Tuning an antibody interface against a KTSC domain protein

The target is a KTSC domain-containing protein from Alphaproteobacteria: MRYLCNEKARGVCLMPSTAIRRIIYDPTDRELWVTFVSGREYVYFDVPPEKFSAFSHASSRGGFFNREIRDQYAYREVTRVHRQAS

The starting binder is an antibody Fv: VH: QVQLVESGGGVVRPGRSLRLSCAASGFTVSDSLMNWVRQAPGKGLEWVAYILGQDGIIYYRDSVKGRFTISRDDSKNTLYLQMNSLRTEDTAVYYCARFLDDFIVDGEPPPEPEVWGLGTTVTVSS VL: DIVMTQSPLSLSVTPGEPASISCRSSQSVLGRRNINLLDWYLQKPGHSPQLLIYLGSNRASGVPDRFSGSGSGTEYTLKISRVEAEDVGVYYCMQDFSPPYTFGQGTKLEIK

A model of the two together, with the target as the first chain:
Amino acid sequence: MRYLCNEKARGVCLMPSTAIRRIIYDPTDRELWVTFVSGREYVYFDVPPEKFSAFSHASSRGGFFNREIRDQYAYREVTRVHRQAS
Amino acid sequence: QVQLVESGGGVVRPGRSLRLSCAASGFTVSDSLMNWVRQAPGKGLEWVAYILGQDGIIYYRDSVKGRFTISRDDSKNTLYLQMNSLRTEDTAVYYCARFLDDFIVDGEPPPEPEVWGLGTTVTVSS
Amino acid sequence: DIVMTQSPLSLSVTPGEPASISCRSSQSVLGRRNINLLDWYLQKPGHSPQLLIYLGSNRASGVPDRFSGSGSGTEYTLKISRVEAEDVGVYYCMQDFSPPYTFGQGTKLEIK
């Protein structure tokens, strides 16, 4: 996942700390569902409620995510396929 | 307590500019999903733009993109809408609103309610 | 843009009778965790809009329980079990699934 793009010729983007569009937290299963501005979506597992509370009060959502979530919890990318077929 | 007050509306000719202000009290603008919504006389509601949270994520409706600029001044806890190259179809009451947070907790109510101002009127006519 | 289509556009109701307003979206507004990113608003005559229903079915604070929302995906319904005089105004659905956020055309509710 790319969060940064700061070189116009390099293809590496500095995604500002503004990269997150929506967060949905499931306190029962302790899952953090993240939608980025790009439209890509991820689920992070075993995220404690206190971590989510700190995240929800952070001054920078993208900064907190990069420091406290991205490399701290297991995750998978969620495809855009709706789960209505079961 | 929690309040939004818009100002800066008026009557202007097409092609001119106006800046709308929305002063907030009882909460912090830079922590919130702040929106401008407009309503032309006798018409429905039309979303214009938002600025989201400390990161300042901004979106505009296509018809105002490049002409309108949403911004805020954190030291004054105030949201702005700079409206350039105004057209007659921009004539509306402009509302400032704090929408519900996009940090959703499944199964729980939002921590803060949605809030709307009373609106300020912009008339663009020749 | 996601187009929100309301039906009917106008509704005249005898006090105490039920009312139902539908809202259809041009694409699904169902978010992750089966969360419906669809809100309902009432704008009373001369007032700013007020949130009635958020996330498809949840009543906003202070909204009477005669208001209910239902639906999923592309089809949503606002019901008023017993219409009262104070319910007069224009009802809007709005999606906040994806910017630009969009409202329905509005449904004007009047008392017969």
């Amino acid at each position: 996942m790319r969060y940064l793009c700061n070189e116009k010729a390099r293809g590496v983007c500095l995604m500002p700390s503004t990269a997150i569009r929506r967060i949905i937290y499931d306190p029962t299963d302790r899952e953090l569902w993240v939608t980025f501005v790009s439209g890509r979506e991820y689920v992070y597992f075993d995220v404690p409620p206190e971590k989510f509370s700190a995240f929800s009060h952070a001054s920078s959502r993208g900064g907190f995510f990069n420091r406290e979530i991205r490399d701290q919890y297991a995750y998978r990318e969620v495809t855009r396929v709706h789960r209505q077929a079961s | 307590q929690v309040q939004l007050v818009e100002s800066g509306g008026g009557v202007v000719r097409p092609g001119r500019s106006l800046r709308l202000s929305c002063a907030a009290s009882g909460f912090t603008v830079s922590d919130s999903l702040m929106n401008w919504v407009r309503q032309a006389p006798g018409k429905g509601l039309e979303w214009v733009a938002y600025i989201l949270g400390q990161d300042g994520i901004i979106y505009y409706r296509d018809s105002v993109k490049g002409r309108f600029t949403i911004s805020r001044d954190d030291s004054k806890n105030t949201l702005y809408l700079q409206m350039n190259s105004l057209r007659t179809e921009d004539t509306a009451v402009y509302y400032c609103a704090r929408f519900l947070d996009d940090f959703i907790v499944d199964g729980e109510p939002p921590p803060e309610p949605e809030v709307w101002g009373l609106g300020t009127t912009v008339t663009v006519s020749s | 843009d996601i187009v929100m289509t309301q039906s009917p556009l106008s509704l005249s109701v005898t006090p105490g009778e039920p009312a139902s307003i539908s809202c259809r979206s041009s694409q699904s507004v169902l978010g992750r965790r089966n969360i419906n990113l669809l809100d309902w608003y009432l704008q009373k005559p001369g007032h700013s809009p007020q949130l009635l229903i958020y996330l498809g079915s949840n009543r906003a604070s202070g909204v009477p329980d005669r208001f209910s929302g239902s639906g999923s995906g592309t089809e949503y319904t606002l019901k008023i079990s017993r219409v009262e005089a104070e319910d007069v105004g224009v009802y809007y659905c709005m999606q906040d699934f994806s910017p630009p956020y969009t409202f329905g055309q509005g449904t004007k509710l009047e008392i017969k």

The site centres on the target's R21–D26 strand, flanked by hydrophobic W33 and F52 and the S59–G62 segment. HC and LC mark the antibody's heavy and light chains, each numbered sequentially; residues without a chain label belong to the target. All structures and binding changes here are a computer model's predictions rather than measurements. Each step mutates the parent sequence, meaning the best design so far.

1. Problem: What do HC F103D in CDR-H3 and LC L30Q in CDR-L1 do? Solution: The variant is predicted to bind worse and is set aside. HC F103 rests against I23, F52, F55, S56 and R61, while LC L30 has no stable contact. The variant cannot be placed reliably, but a charge in that largely hydrophobic patch is plausibly costly.

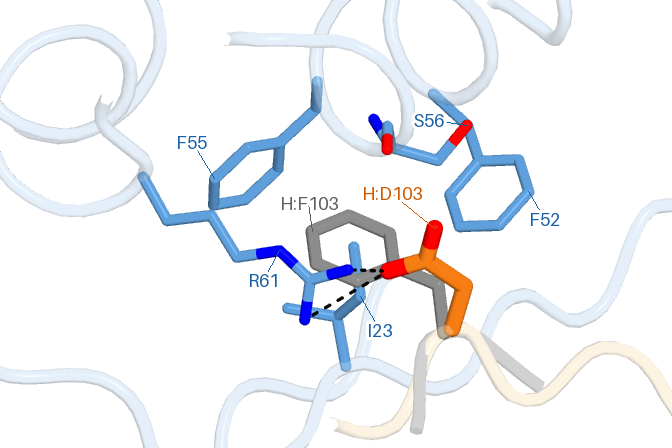
HC F103D beside target I23, F52, F55 and R61, with the old side chain gray, the new one orange and target residues blue. Only one of the repeated predictions is pictured each time, with dashes for its possible hydrogen bonds; some don't hold up in repeat predictions, and the text doesn't count them.

2. Problem: How do HC V105I in CDR-H3 and LC N34D in CDR-L1 fare? Solution: They are predicted to be tolerated, without gain, so the parent sequence stays. Either HC side chain covers P27 and F52, and LC position 34 makes no lasting contact. A salt bridge appears between LC R33 and D29 without evident benefit.

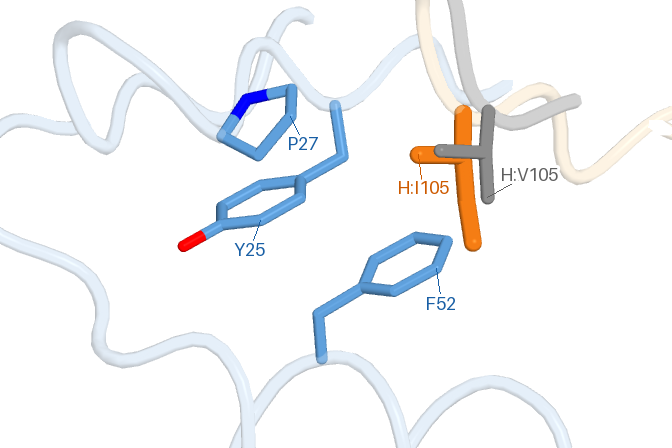
HC V105I with target Y25, P27 and F52.

3. Problem: What if HC F103V accompanies LC R32V in CDR-L1? Solution: The pair comes out ahead in the prediction, and both are carried forward. HC V103 still touches I23, F52 and R61, suggesting that a smaller hydrophobic residue suffices. LC V32 keeps W33 but gives up V78, the E41 salt bridge and a hydrogen bond to the T79 backbone. These losses do not explain the gain.

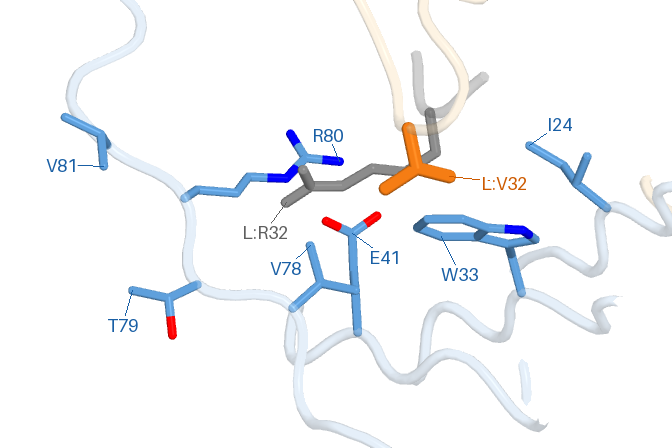
LC R32V with target W33, E41, V78 and T79.

4. Problem: What follows from HC Y50D in CDR-H2 with LC Q27F in CDR-L1? Solution: The variant underperforms in silico and is dropped. HC Y50 only grazes R21, as LC Q27 does R83 and A85. Neither replacement holds a contact, though LC F97 gains a backbone hydrogen bond to R21. The cause remains unclear.

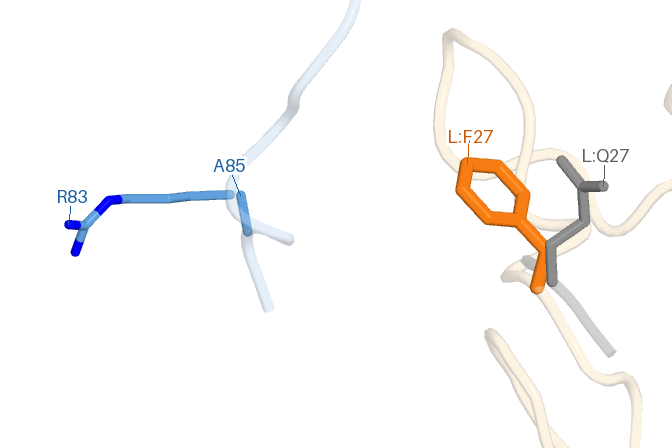
LC Q27F with target R83 and A85.

5. Problem: How does CDR-H2 respond to HC Q54N and HC D55Y? Solution: Predicted binding is far worse, and neither is kept. In the parent sequence, HC Q54 lies against S59, and HC D55 hydrogen-bonds to S60 and the G62 backbone. No dependable binding geometry emerges for the variant; tyrosine may be unable to reproduce aspartate's compact bonding.

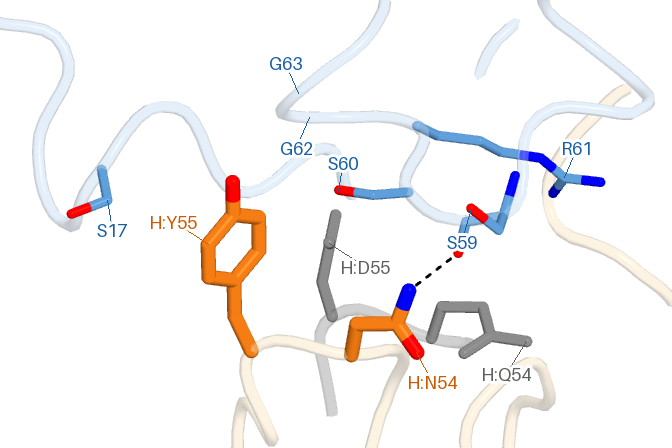
HC Q54N and HC D55Y with target S59, S60, R61 and G62.

6. Problem: What does HC D102P alone do in CDR-H3? Solution: It comes out far ahead in the prediction and joins the parent sequence. Proline preserves the backbone hydrogen bond with I23 and adds packing against R22. This position's salt bridge to R61 disappears, as does the LC D96 backbone bond to R22. Proline restricts backbone rotation, so it may hold the loop in shape for pairing with the target strand.

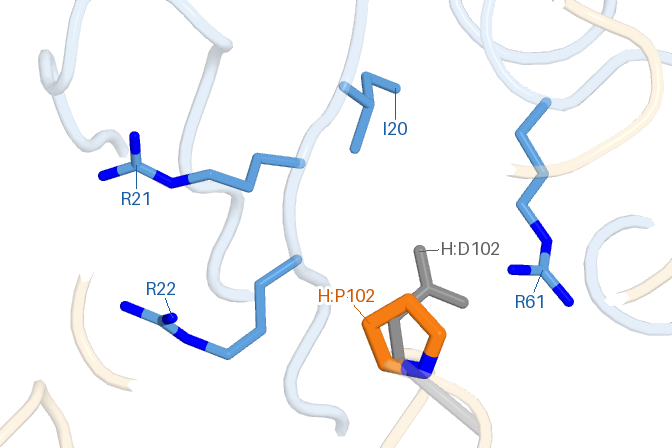
HC D102P with target I20, R21, R22 and R61.

7. Problem: Where do HC I57V in CDR-H2 and LC L37F in CDR-L1 lead? Solution: Together they are predicted to be advantageous, and both are retained. HC V57 keeps V37 but releases A19. LC F37 meets R22 as leucine does, and an aromatic face may suit arginine's flat charged group better, although neither mutation is tested alone.

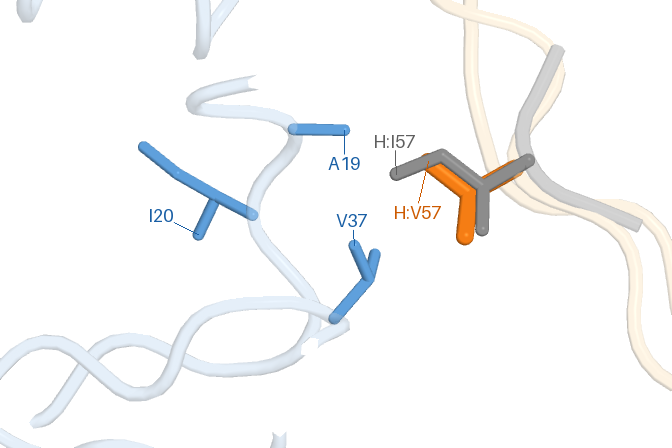
HC I57V with target A19, I20 and V37.

8. Problem: Does LC S98E in CDR-L3 change anything? Solution: The prediction is essentially level, so the parent sequence stands. Like serine, glutamate merely brushes R21, forming no salt bridge despite the opposite charge.

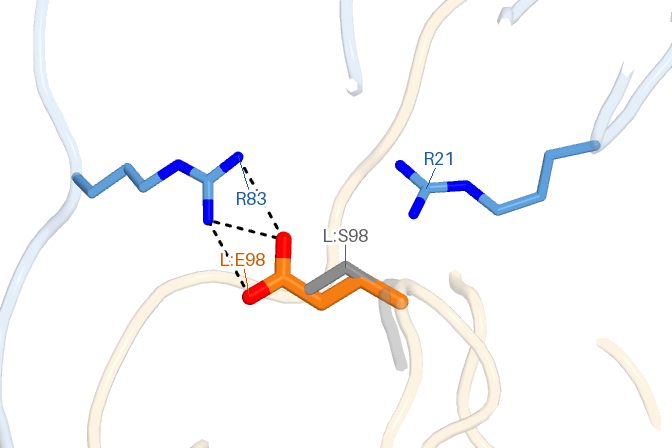
LC S98E with target R21 and R83.

9. Problem: What about the reversion HC V57I with LC R33K in CDR-L1? Solution: The pair roughly ties in silico and is not adopted. HC I57 reaches A19 and I20 as well as V37. LC K33 retains W33 packing and the D26 salt bridge, adding another to E31. Either positive side chain appears to suit this acidic patch.

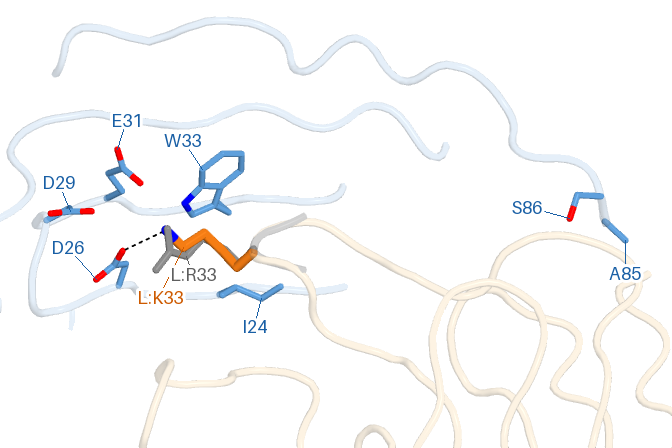
LC R33K with target D26, E31 and W33.

10. Problem: And HC V105I combined with LC R33M? Solution: This variant falls behind in the prediction and is discarded. HC I105 keeps P27 and F52, while LC M33 touches I24, D26 and W33 but cannot form a salt bridge. Since HC V105I is tolerated in the step 2 pair, the lost charge is the likelier cause.

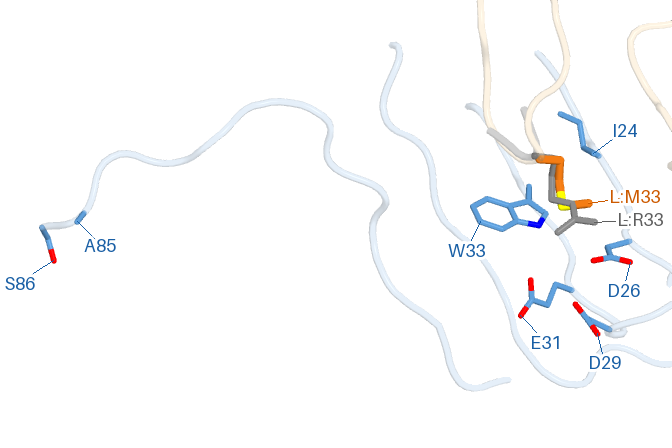
LC R33M with target I24, D26 and W33.

11. Problem: What happens with HC D55S and HC V57F in CDR-H2? Solution: They are predicted to be severely damaging and are left out. The model finds no trustworthy placement. Serine may fail to replace the hydrogen bonds from HC D55 to S60 and the backbone of R61 and G62, or phenylalanine may crowd V37.

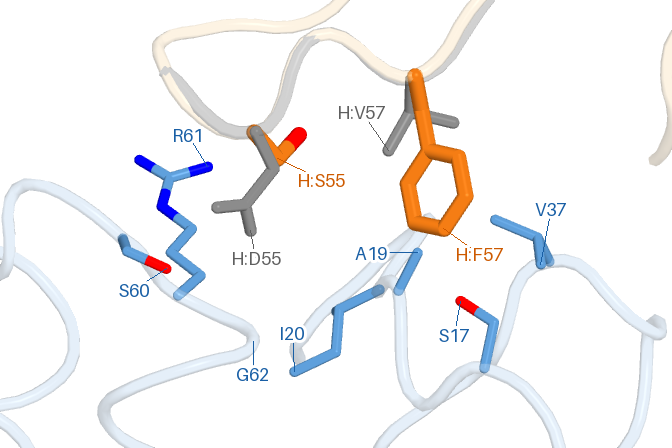
HC D55S and HC V57F, overlaid on the parent pose, with target V37, S60, R61 and G62.

12. Problem: How does HC D55H fare alongside HC D106Y in CDR-H3? Solution: The pair underperforms heavily in silico, leaving the parent sequence unchanged. HC H55 keeps S60 but loses the bonds to the R61 and G62 backbone. HC Y106 retains its backbone bond with Y25 and removes a negative charge near D26. The antibody shifts, and HC Y59 loses its bond to the V37 backbone. Together with steps 5 and 11, this suggests HC D55 matters, though it never changes alone.

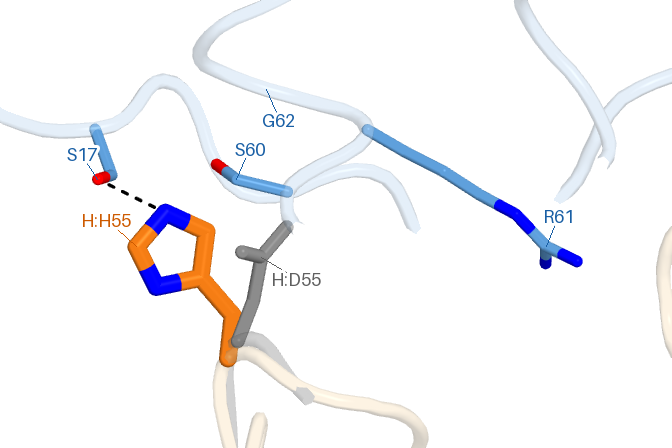
HC D55H with target S60, R61 and G62.

13. Problem: What comes of HC I104Q and HC D106S in CDR-H3? Solution: The variant is predicted to bind much worse and is not kept. Backbone bonds to I23 and Y25 survive, but HC position 104 stops packing against I24. Losing that hydrophobic contact may outweigh both reduced repulsion near D26 and new LC R33 salt bridges to D29 and E31.

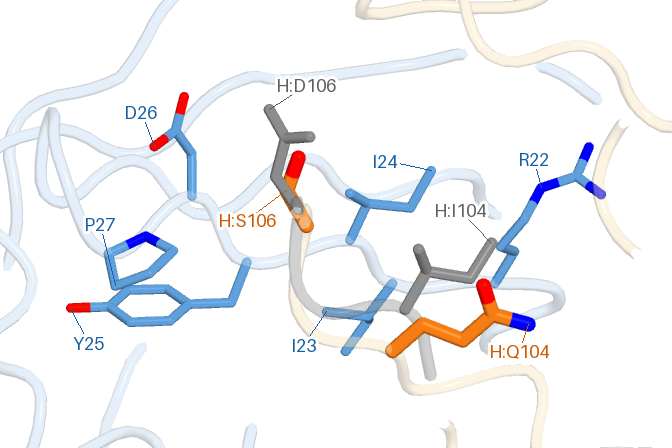
HC I104Q and HC D106S with target I23, I24, Y25 and D26.

14. Problem: What is the effect of LC F37D with LC F97D in CDR-L3? Solution: They come out far behind in the prediction, and both phenylalanines stay. LC D37 trades packing on R22 for a salt bridge; LC D97 trades packing on R80 for bridges to R80 and R83, and its backbone bond moves from R22 to R21. The ion pairs probably cannot repay the lost aromatic packing and the cost of stripping water from charges.

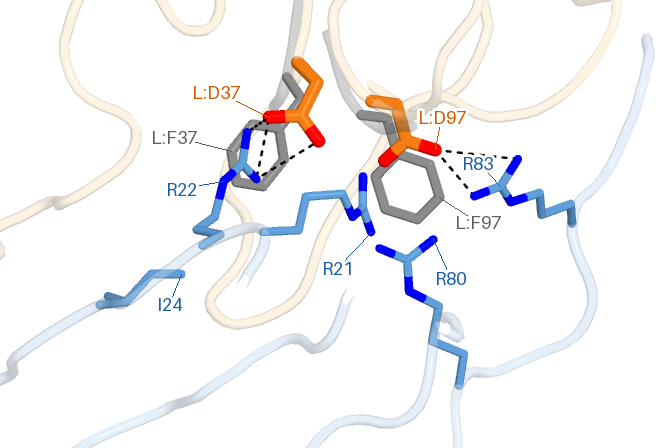
LC F37D and LC F97D with target R21, R22, R80 and R83.

15. Problem: How does CDR-L1 take LC V32I and LC R33N? Solution: Modelled binding is much worse, so both are dropped. The parent residues both touch W33, and LC R33 pairs with D26. The variant's placement is uncertain, but losing the positive charge would fit steps 9 and 10; the bulkier isoleucine could also contribute.

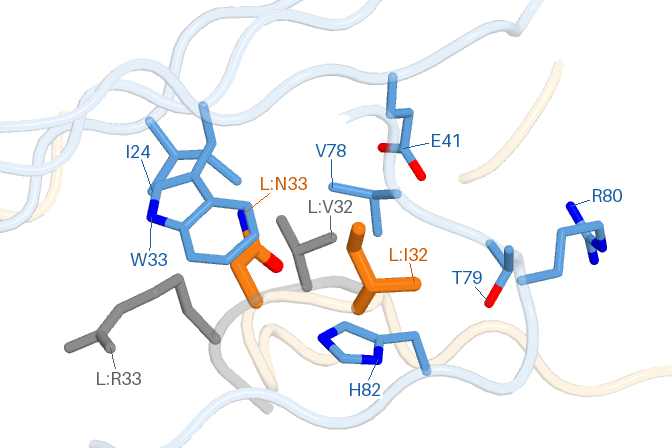
LC V32I and LC R33N, overlaid on the parent pose, with target I24, W33 and E41.

16. Problem: What do HC Q54E and LC S98E do together? Solution: They are predicted to be about neutral, and the parent sequence remains. HC E54 still leans on S59 and LC E98 still only skims R21, so neither added charge finds a firm ionic partner.

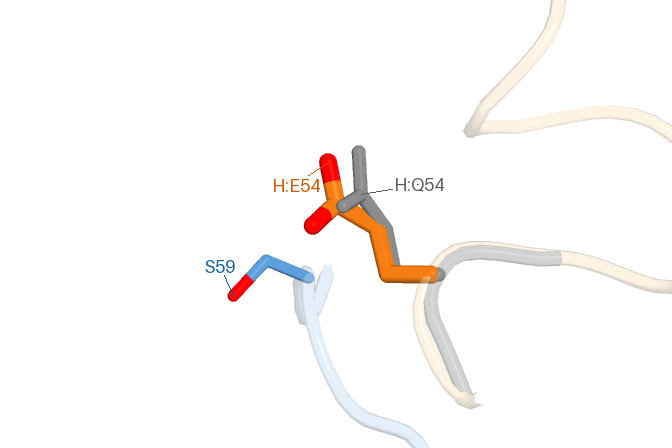
HC Q54E with target S59.

The best design carries HC I57V, HC D102P, HC F103V, LC R32V and LC L37F, and is predicted to bind far better than the start: VH: QVQLVESGGGVVRPGRSLRLSCAASGFTVSDSLMNWVRQAPGKGLEWVAYILGQDGVIYYRDSVKGRFTISRDDSKNTLYLQMNSLRTEDTAVYYCARFLDPVIVDGEPPPEPEVWGLGTTVTVSS VL: DIVMTQSPLSLSVTPGEPASISCRSSQSVLGVRNINFLDWYLQKPGHSPQLLIYLGSNRASGVPDRFSGSGSGTEYTLKISRVEAEDVGVYYCMQDFSPPYTFGQGTKLEIK

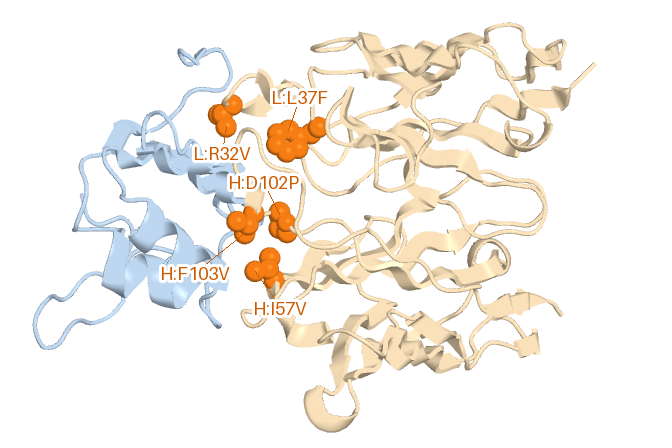
The final complex, with the target pale blue, the binder pale orange and side chains that differ from the start as orange spheres.

The predictions favor a CDR-H3 that pairs its backbone with target I23 and Y25. Proline at HC 102 is the one individually isolated gain. It is followed by hydrophobic residues: valine at HC 103 against I23 and F52, isoleucine at HC 104 against I24, and valine or isoleucine at HC 105 against P27 and F52.

Around that core, paired mutations suggest aspartate at HC 55 for S60–G62, a modest aliphatic residue at HC 57, valine at LC 32 against W33, a positive charge at LC 33 for D26, and aromatic rings at LC 37 and LC 97 against R22 and R80. The predictions discourage polar replacements in the hydrophobic CDR-H3 stretch, replacing HC D55, neutralizing LC 33, and exchanging aromatic packing for acids simply because target arginines lie nearby.